# A nanobody against a plant GrpE homolog

The surface this nanobody covers on its target, a GrpE protein homolog from asterids, has three parts: a stretch of helix, a short strand rich in hydrophobic residues, and an extended loop that runs from nonpolar side chains into prolines and charges. All structures and binding effects described here come from computation, and none has been measured.

Target sequence: MKEKALRSYAEMENVMNRTKREAENSKKFAIQNFVKSLLDVADNMERASSVVKESFSKIDESKDTVGAVPLLKTLLEGVEMTDKQLSEVFKKFGVGKYDPTNEEFDPNKHNAVFQVPDPKKAPGMVAVCLKSGYTLHDRIIRPAEVGVTVAMESTKVD

Starting nanobody: EVQLVESGGGLVQAGESLRLSCAASGSISLAQVVGWYRQPPGKQREGVAAILKDGTATYAESVKGRFAISKANAKNTVYLQMNSLRPEDTAVYYCKVYIFGAAYWGQGTQVTVSS

Predicted starting complex, target first:
């Protein structure tokens, strides 16, 4: 009788502890689908910032007769600030961003969508990051989309 | 969304040159990667040359020194200059660009190099 009661208490405690852990994980990852839906927005902000910054560096300011350059500078600053603020909000809620450029390709963290012919790099290296990878509390919620190096031409032909 | 049309292929003799063009329907200045790929008869498609996000050009070892990739953003066109062609360069050549999280392929142009 006493041993059976002690086993029943132990079993109940194990169920309660498992239930608490499951509840904490559910709370921890509750925002996962919402965050996944925002990742394309984050990509678009990053791309817009990069493209405008690159294009702006090629503009000859001395030929601006209509005052377009100051407006573009203001717009670029606004886009860069917004991109930075989004990244800080992500960090606040446990969302991490990673760029695996120059790391070894890892099929658990990276999705190879482009093969880059580069014989000067070891095969299976990440040559370029096309879309950043994202984590939520160390769970990968989107693998990075990458271009990987291949050595097939150097071993195949001469 | 973006359409790519290759041109400039044909039949040539070994040692001759060809210039391939890839016309894009949209701005290639936004492309993160542009490249040329080829599929030799009965073989898998392989990379030939690419221009990376940072503007760096890369080449397969078998074509380095003979081929040159370039792009003209104002013309929305990617080029592949192919010099000192060999019979092993015989393939269907494809243009590929990666823009806004998507890859776009052309339909390909045949290059045949006879001895």
């Amino acid at each position: 009788m006493k041993e059976k009661a002690l086993r029943s208490y132990a079993e109940m405690e194990n169920v309660m502890n498992r239930t608490k852990r499951e509840a904490e994980n559910s709370k921890k990852f509750a925002i996962q689908n919402f965050v996944k839906s925002l990742l394309d927005v984050a990509d678009n902000m990053e791309r817009a910032s990069s493209v405008v910054k690159e294009s702006f560096s090629k503009i000859d300011e001395s030929k601006d007769t209509v005052g377009a350059v100051p407006l573009l500078k203001t717009l670029l600053e606004g886009v860069e600030m917004t991109d930075k603020q989004l990244s800080e909000v992500f960090k606040k809620f446990g969302v991490g961003k990673y760029d695996p450029t120059n790391e070894e390709f890892d099929p658990n963290k990276h999705n190879a969508v482009f093969q880059v012919p580069d014989p000067k790099k070891a095969p299976g290296m990440v040559a370029v990051c096309l879309k950043s990878g994202y984590t939520l509390h160390d769970r990968i919620i989107r693998p990075a989309e990458v271009g990987v190096t291949v050595a097939m031409e150097s071993t195949k032909v001469d | 969304e973006v359409q790519l049309v290759e041109s400039g292929g044909g039949l040539v003799q070994a040692g001759e040159s060809l210039r391939l063009s890839c016309a894009a329907s949209g701005s290639i200045s936004l492309a993160q990667v542009v490249g040329w790929y080829r599929q030799p008869p009965g073989k898998q498609r392989e990379g030939v040359a690419a221009i990376l996000k940072d503007g760096t050009a890369t080449y397969a070892e078998s074509v380095k020194g003979r081929f040159a990739i370039s792009k003209a953003n104002a013309k929305n066109t990617v080029y592949l200059q192919m010099n000192s062609l060999r019979p092993e360069d015989t393939a269907v050549y494809y243009c590929k660009v990666y823009i806004f999280g998507a890859a776009y392929w052309g339909q390909g142009t045949q290059v045949t190099v006879s001895s």

Numbering is sequential along each chain, with no antibody scheme applied. Every change is in the binder, and each step is compared with the parent sequence, the best design up to that point.

Step 1. Y98T, in CDR3, lowers predicted affinity sharply. The tyrosine lies against target V113, F114 and L130 and hydrogen-bonds to E145, whereas the threonine variant cannot be placed on the target reliably. Threonine keeps a hydroxyl but probably lacks the reach and flat surface to span this patch.

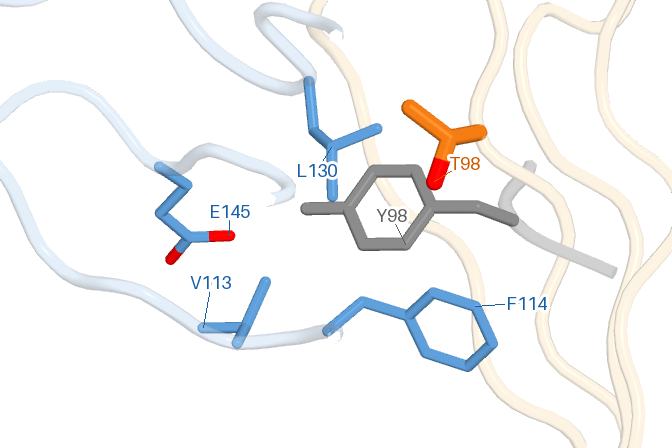
Y98T beside target V113, F114, L130 and E145, with the old side chain gray, the new one orange and target residues blue. Throughout, dashed lines are the polar contacts of just the one model drawn; the description keeps to bonds found in a majority of the models.

Step 2. With K96M/F100W, both in CDR3, predicted affinity is essentially unchanged, and the parent sequence stays. Methionine touches target F114 as the lysine does, while the tryptophan meets target N44 in place of the phenylalanine's R47. Binder Y37 loses contact with target F114, and binder L52 and T58 with V116. The pair is tolerated, though one change could be masking the other.

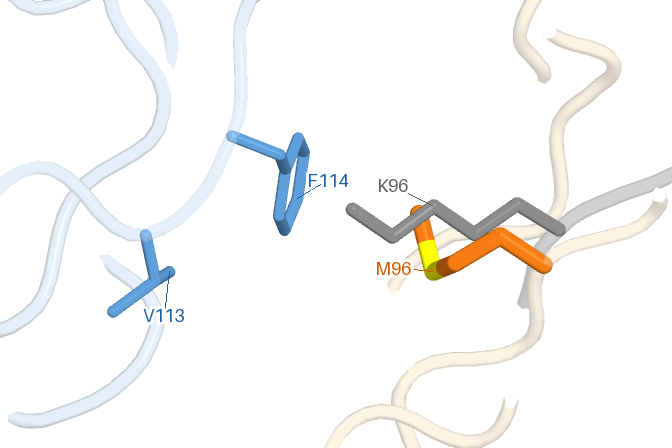
K96M with target V113 and F114.

Step 3. Q32E/K96Y makes the nanobody much less likely to bind, by the model. In the parent sequence, Q32 of CDR1 rests against target L130 and hydrogen-bonds to its backbone, and K96 touches target F114. The variant has no dependable binding geometry. Glutamate lacks the amide's hydrogen-bond donor and tyrosine may crowd position 96, but the two effects cannot be separated.

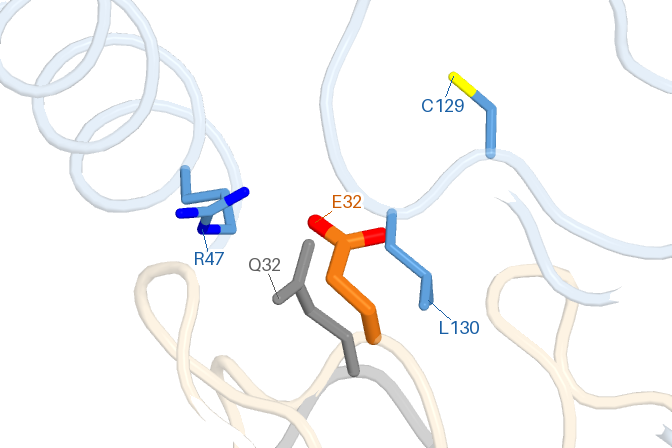
Q32E with target R47, C129 and L130.

Step 4. Under T58I/G101N the modelled interface deteriorates severely. T58, in CDR2, contacts target V116 and D118 and hydrogen-bonds to the backbone of P117, while G101, in CDR3, only grazes target K131 and E145. The variant's placement is uncertain. Isoleucine removes a hydroxyl and asparagine restricts a flexible backbone position, so either could be responsible.

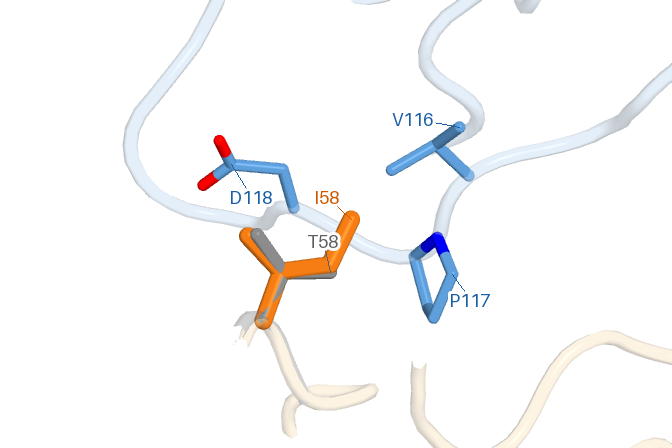
T58I, laid onto the earlier design's pose, with target V116, P117 and D118.

Step 5. Q32V gives lower predicted affinity. Again the model finds no convincing arrangement, and this time the change at 32 stands alone. Valine could offer target L130 a nonpolar surface but cannot hydrogen-bond to its backbone through the side chain, which suggests that the glutamine's amide matters.

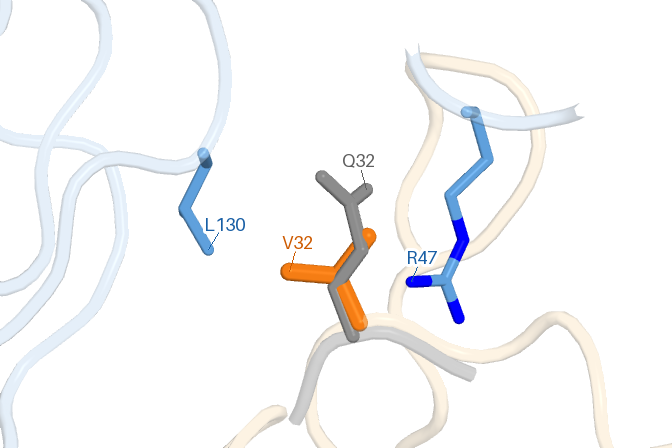
Q32V with target R47 and L130.

Step 6. L52Y, in CDR2, raises predicted affinity and becomes the parent sequence. Leucine touches V116 in the target loop, whereas tyrosine reaches V128 on the strand. Binder T58 also gives up its contact with V116, so the benefit seems to come from a larger, flatter side chain meeting the hydrophobic strand.

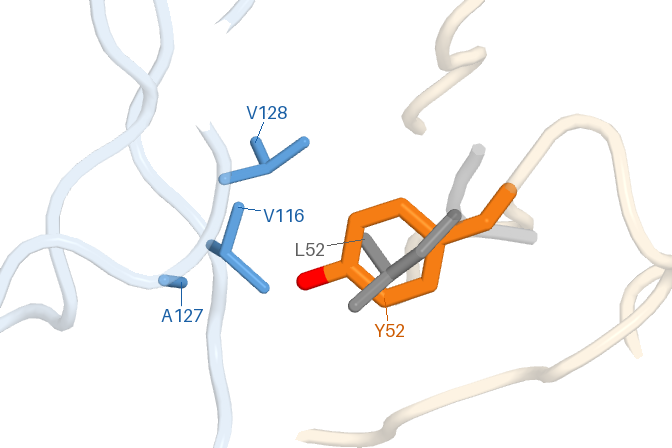
L52Y with target V116, A127 and V128.

Step 7. With Y98V, predicted affinity falls. Valine keeps the contacts with target F114 and L130 but loses V113 and the hydrogen bond to E145, and binder V33 parts from L130. As with threonine, a short branched side chain appears to cover too little of the patch.

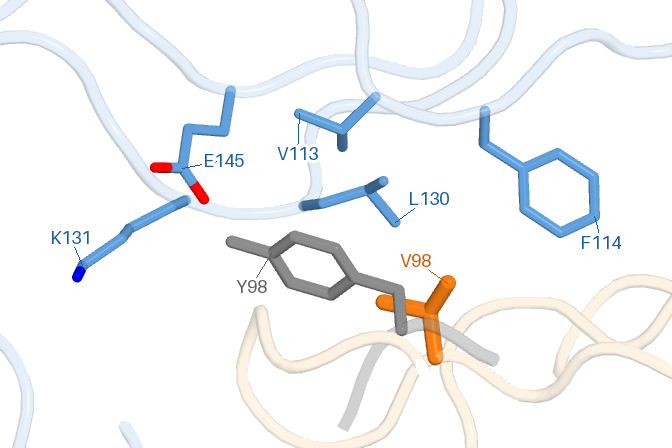
Y98V with target V113, F114, L130, K131 and E145.

Step 8. For K96S, predicted affinity is far lower. In the current parent sequence, the lysine both touches target F114 and hydrogen-bonds to the backbone of V113, and serine keeps only the F114 contact. Binder V33 trades target L130 for V128, while binder L30 and F100 gain contacts with target E54 and V51, respectively. These additions apparently cannot make up for shortening the side chain.

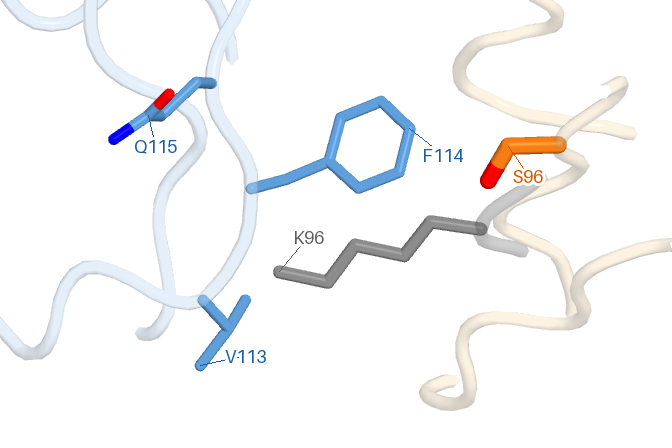
K96S with target V113, F114 and Q115.

Step 9. K96I also brings a steep fall in predicted affinity. Isoleucine cannot reproduce the lysine's bond to target V113, and the model no longer settles on a trustworthy complex. Methionine cannot make that bond either, yet was tolerated alongside F100W in an earlier parent sequence. Position 96 may therefore need a long, unbranched side chain more than a charge.

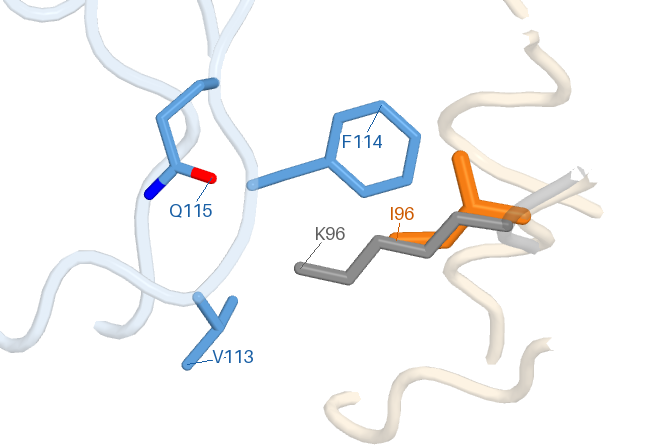
K96I, laid onto the earlier design's pose, with target V113, F114 and Q115.

Step 10. G35R, in CDR1, leaves predicted affinity about level and is not kept. Where glycine scarcely reaches target F114, arginine lies against it, hydrogen-bonds to the backbone of Q115 and forms a salt bridge with E153. The nanobody shifts, bringing binder S29 to target E54 and binder L30 to S50 and E54. However, framework residue Y37 loses its own hold on target F114 and Q115, and binder V33 leaves L130, so gains and losses seem to cancel.

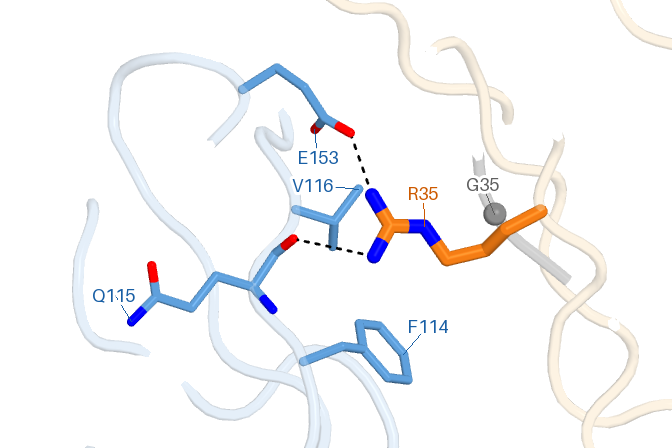
G35R with target F114, Q115, V116 and E153.

Step 11. With V33I, in CDR1, the modelled interface improves, and the change joins L52Y in the parent sequence. Both side chains contact target F114 and L130, so no new partner explains the gain. The extra carbon may simply fill the space between these hydrophobic residues more snugly.

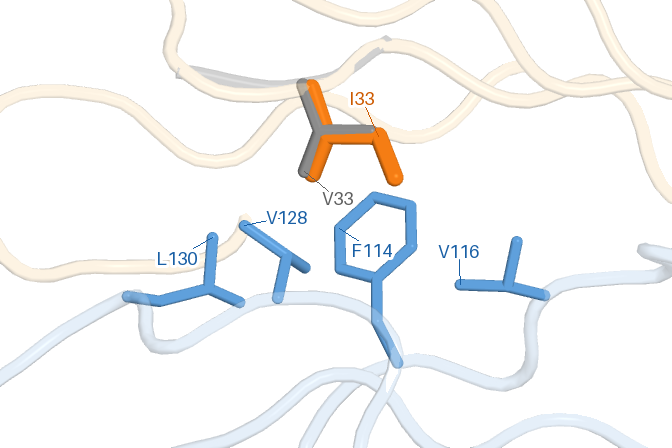
V33I with target F114, V116, V128 and L130.

Step 12. Y52L, a return to the original residue, makes predicted affinity drop steeply. Position 52 swaps target V128 for V116 and the nanobody moves. Binder Y59 loses its backbone hydrogen bond to target P117, and binder G101 its bond to K131. The tyrosine thus seems to help set the orientation of the whole binder.

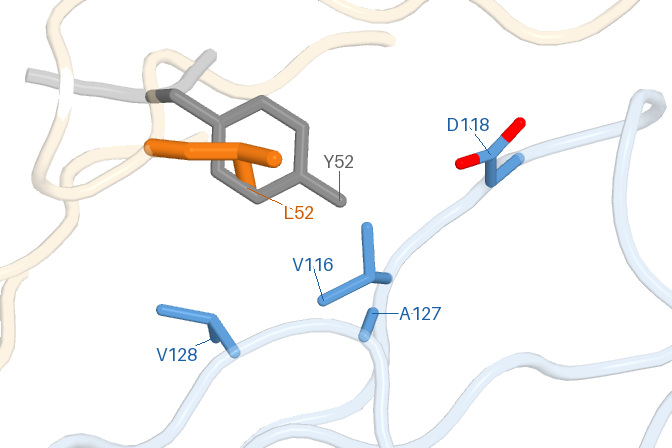
Y52L with target V116, D118, A127 and V128.

Step 13. G35L/Y59W is more likely to bind, by the model, and both changes enter the parent sequence. Leucine turns the glycine's marginal approach to target F114 into a hydrophobic contact. In CDR2, the tyrosine's backbone bond to target P117 goes, and tryptophan only brushes P117 and P119. The nanobody shifts: binder S29 and L30 engage target E54, I33 exchanges target L130 for V116, and Y37 releases target F114 and Q115. Leucine against a phenylalanine is an appealing explanation, but neither change is tested alone, and arginine reached F114 without a net gain.

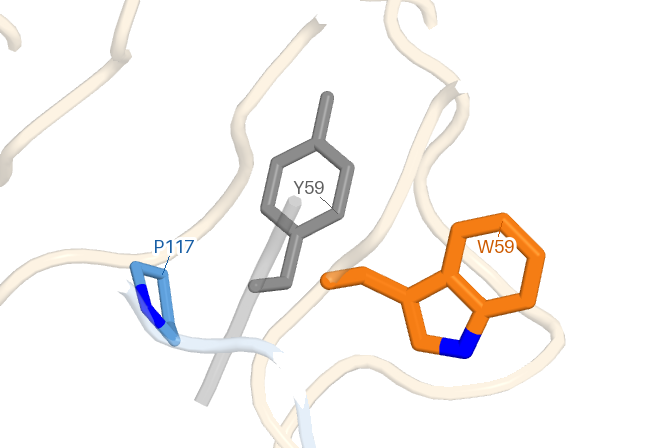
Y59W with target P117.

Step 14. Predicted affinity is lower with L30A/F100Y. L30, in CDR1, covers S50, V51 and E54 on the target helix, and alanine makes no lasting contact. F100 meets target R47, S50 and V51, of which tyrosine keeps only R47. Reduced nonpolar cover of the helix is the likely cause, though the share of each change is unknown.

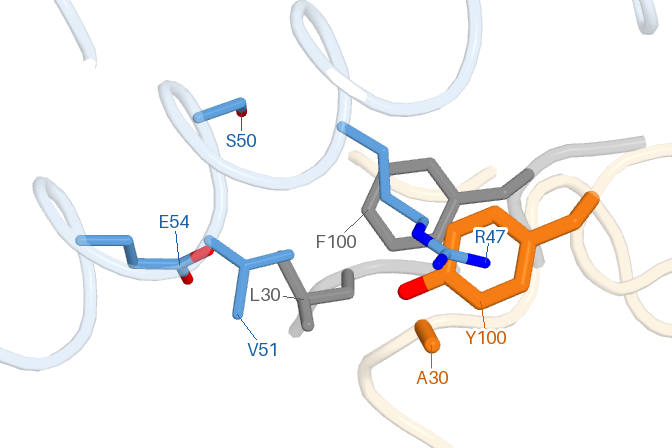
L30A/F100Y with target R47, S50, V51 and E54.

Step 15. A57G, in CDR2, has no appreciable effect on predicted affinity and is set aside. The alanine's backbone hydrogen bond to target K120 disappears, leaving glycine without a stable partner, and binder T58 loses its bond to the backbone of target P117. These bonds at the rim seem to count for little here.

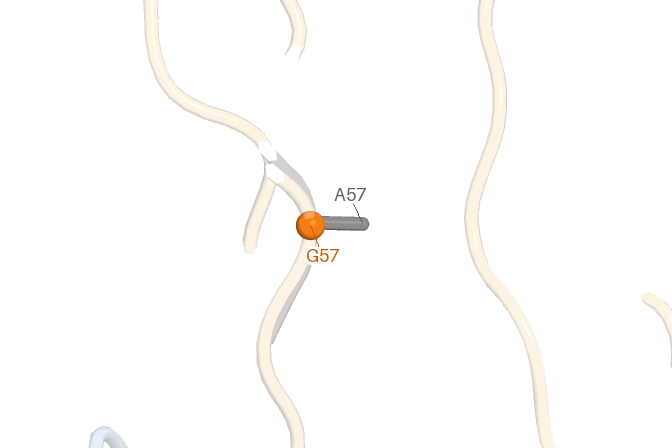
A57G, with no target residue close enough to be drawn.

Step 16. With S29N/Y52F, the modelled interface deteriorates. Asparagine, in CDR1, preserves the serine's contact and hydrogen bond with target E54. Y52 by now lies against target V116 and A127 and hydrogen-bonds to D118, whereas phenylalanine touches A127 and V128 and has no hydroxyl to offer. Binder T58 also loses its bond to D118, although W59 gains a backbone bond to target P117. The missing hydroxyl is the likelier cause, but S29N cannot be excluded.

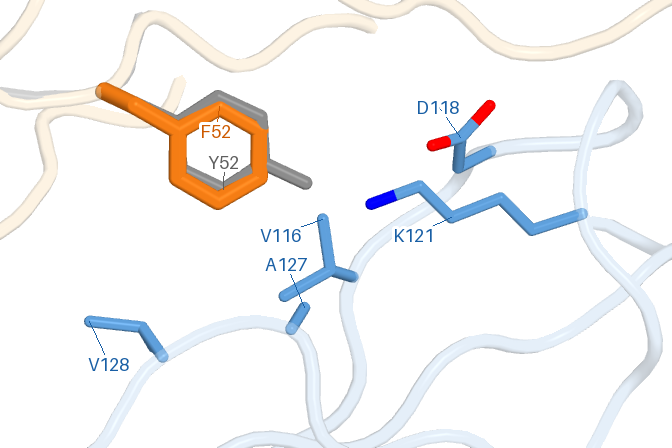
Y52F with target V116, D118, K121, A127 and V128.

The best design overall is that of step 13, carrying V33I/G35L/L52Y/Y59W. Its predicted affinity is far higher than that of the starting nanobody, and its interface is modelled with confidence.

Final nanobody: EVQLVESGGGLVQAGESLRLSCAASGSISLAQIVLWYRQPPGKQREGVAAIYKDGTATWAESVKGRFAISKANAKNTVYLQMNSLRPEDTAVYYCKVYIFGAAYWGQGTQVTVSS

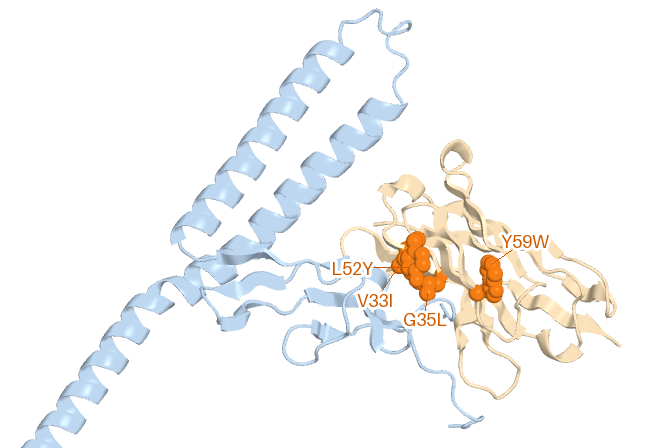
The final complex, with the target pale blue, the binder pale orange and the side chains that differ from the start as orange spheres.

The predictions favor a binder that covers the target's hydrophobic patch of F114, V116, V128 and L130. That means isoleucine at binder position 33, tyrosine at 98, and tyrosine at 52, where the ring meets the strand and the hydroxyl can reach target D118. Leucine at 35 also fits against F114, though it is supported only together with W59. Around this core, the model prefers glutamine at 32 for the backbone of target L130 and a long, unbranched residue such as lysine at 96.

With less certainty, the predictions favor keeping binder L30 and F100 against the target helix around V51, and T58 beside target P117 and D118. Binder S27 and S29 add hydrogen bonds to target K58 and E54, respectively. They argue against short or β-branched residues at 96 and 98, valine at 32 and leucine at 52. They also give little reason to add a salt bridge when the new side chain displaces existing contacts.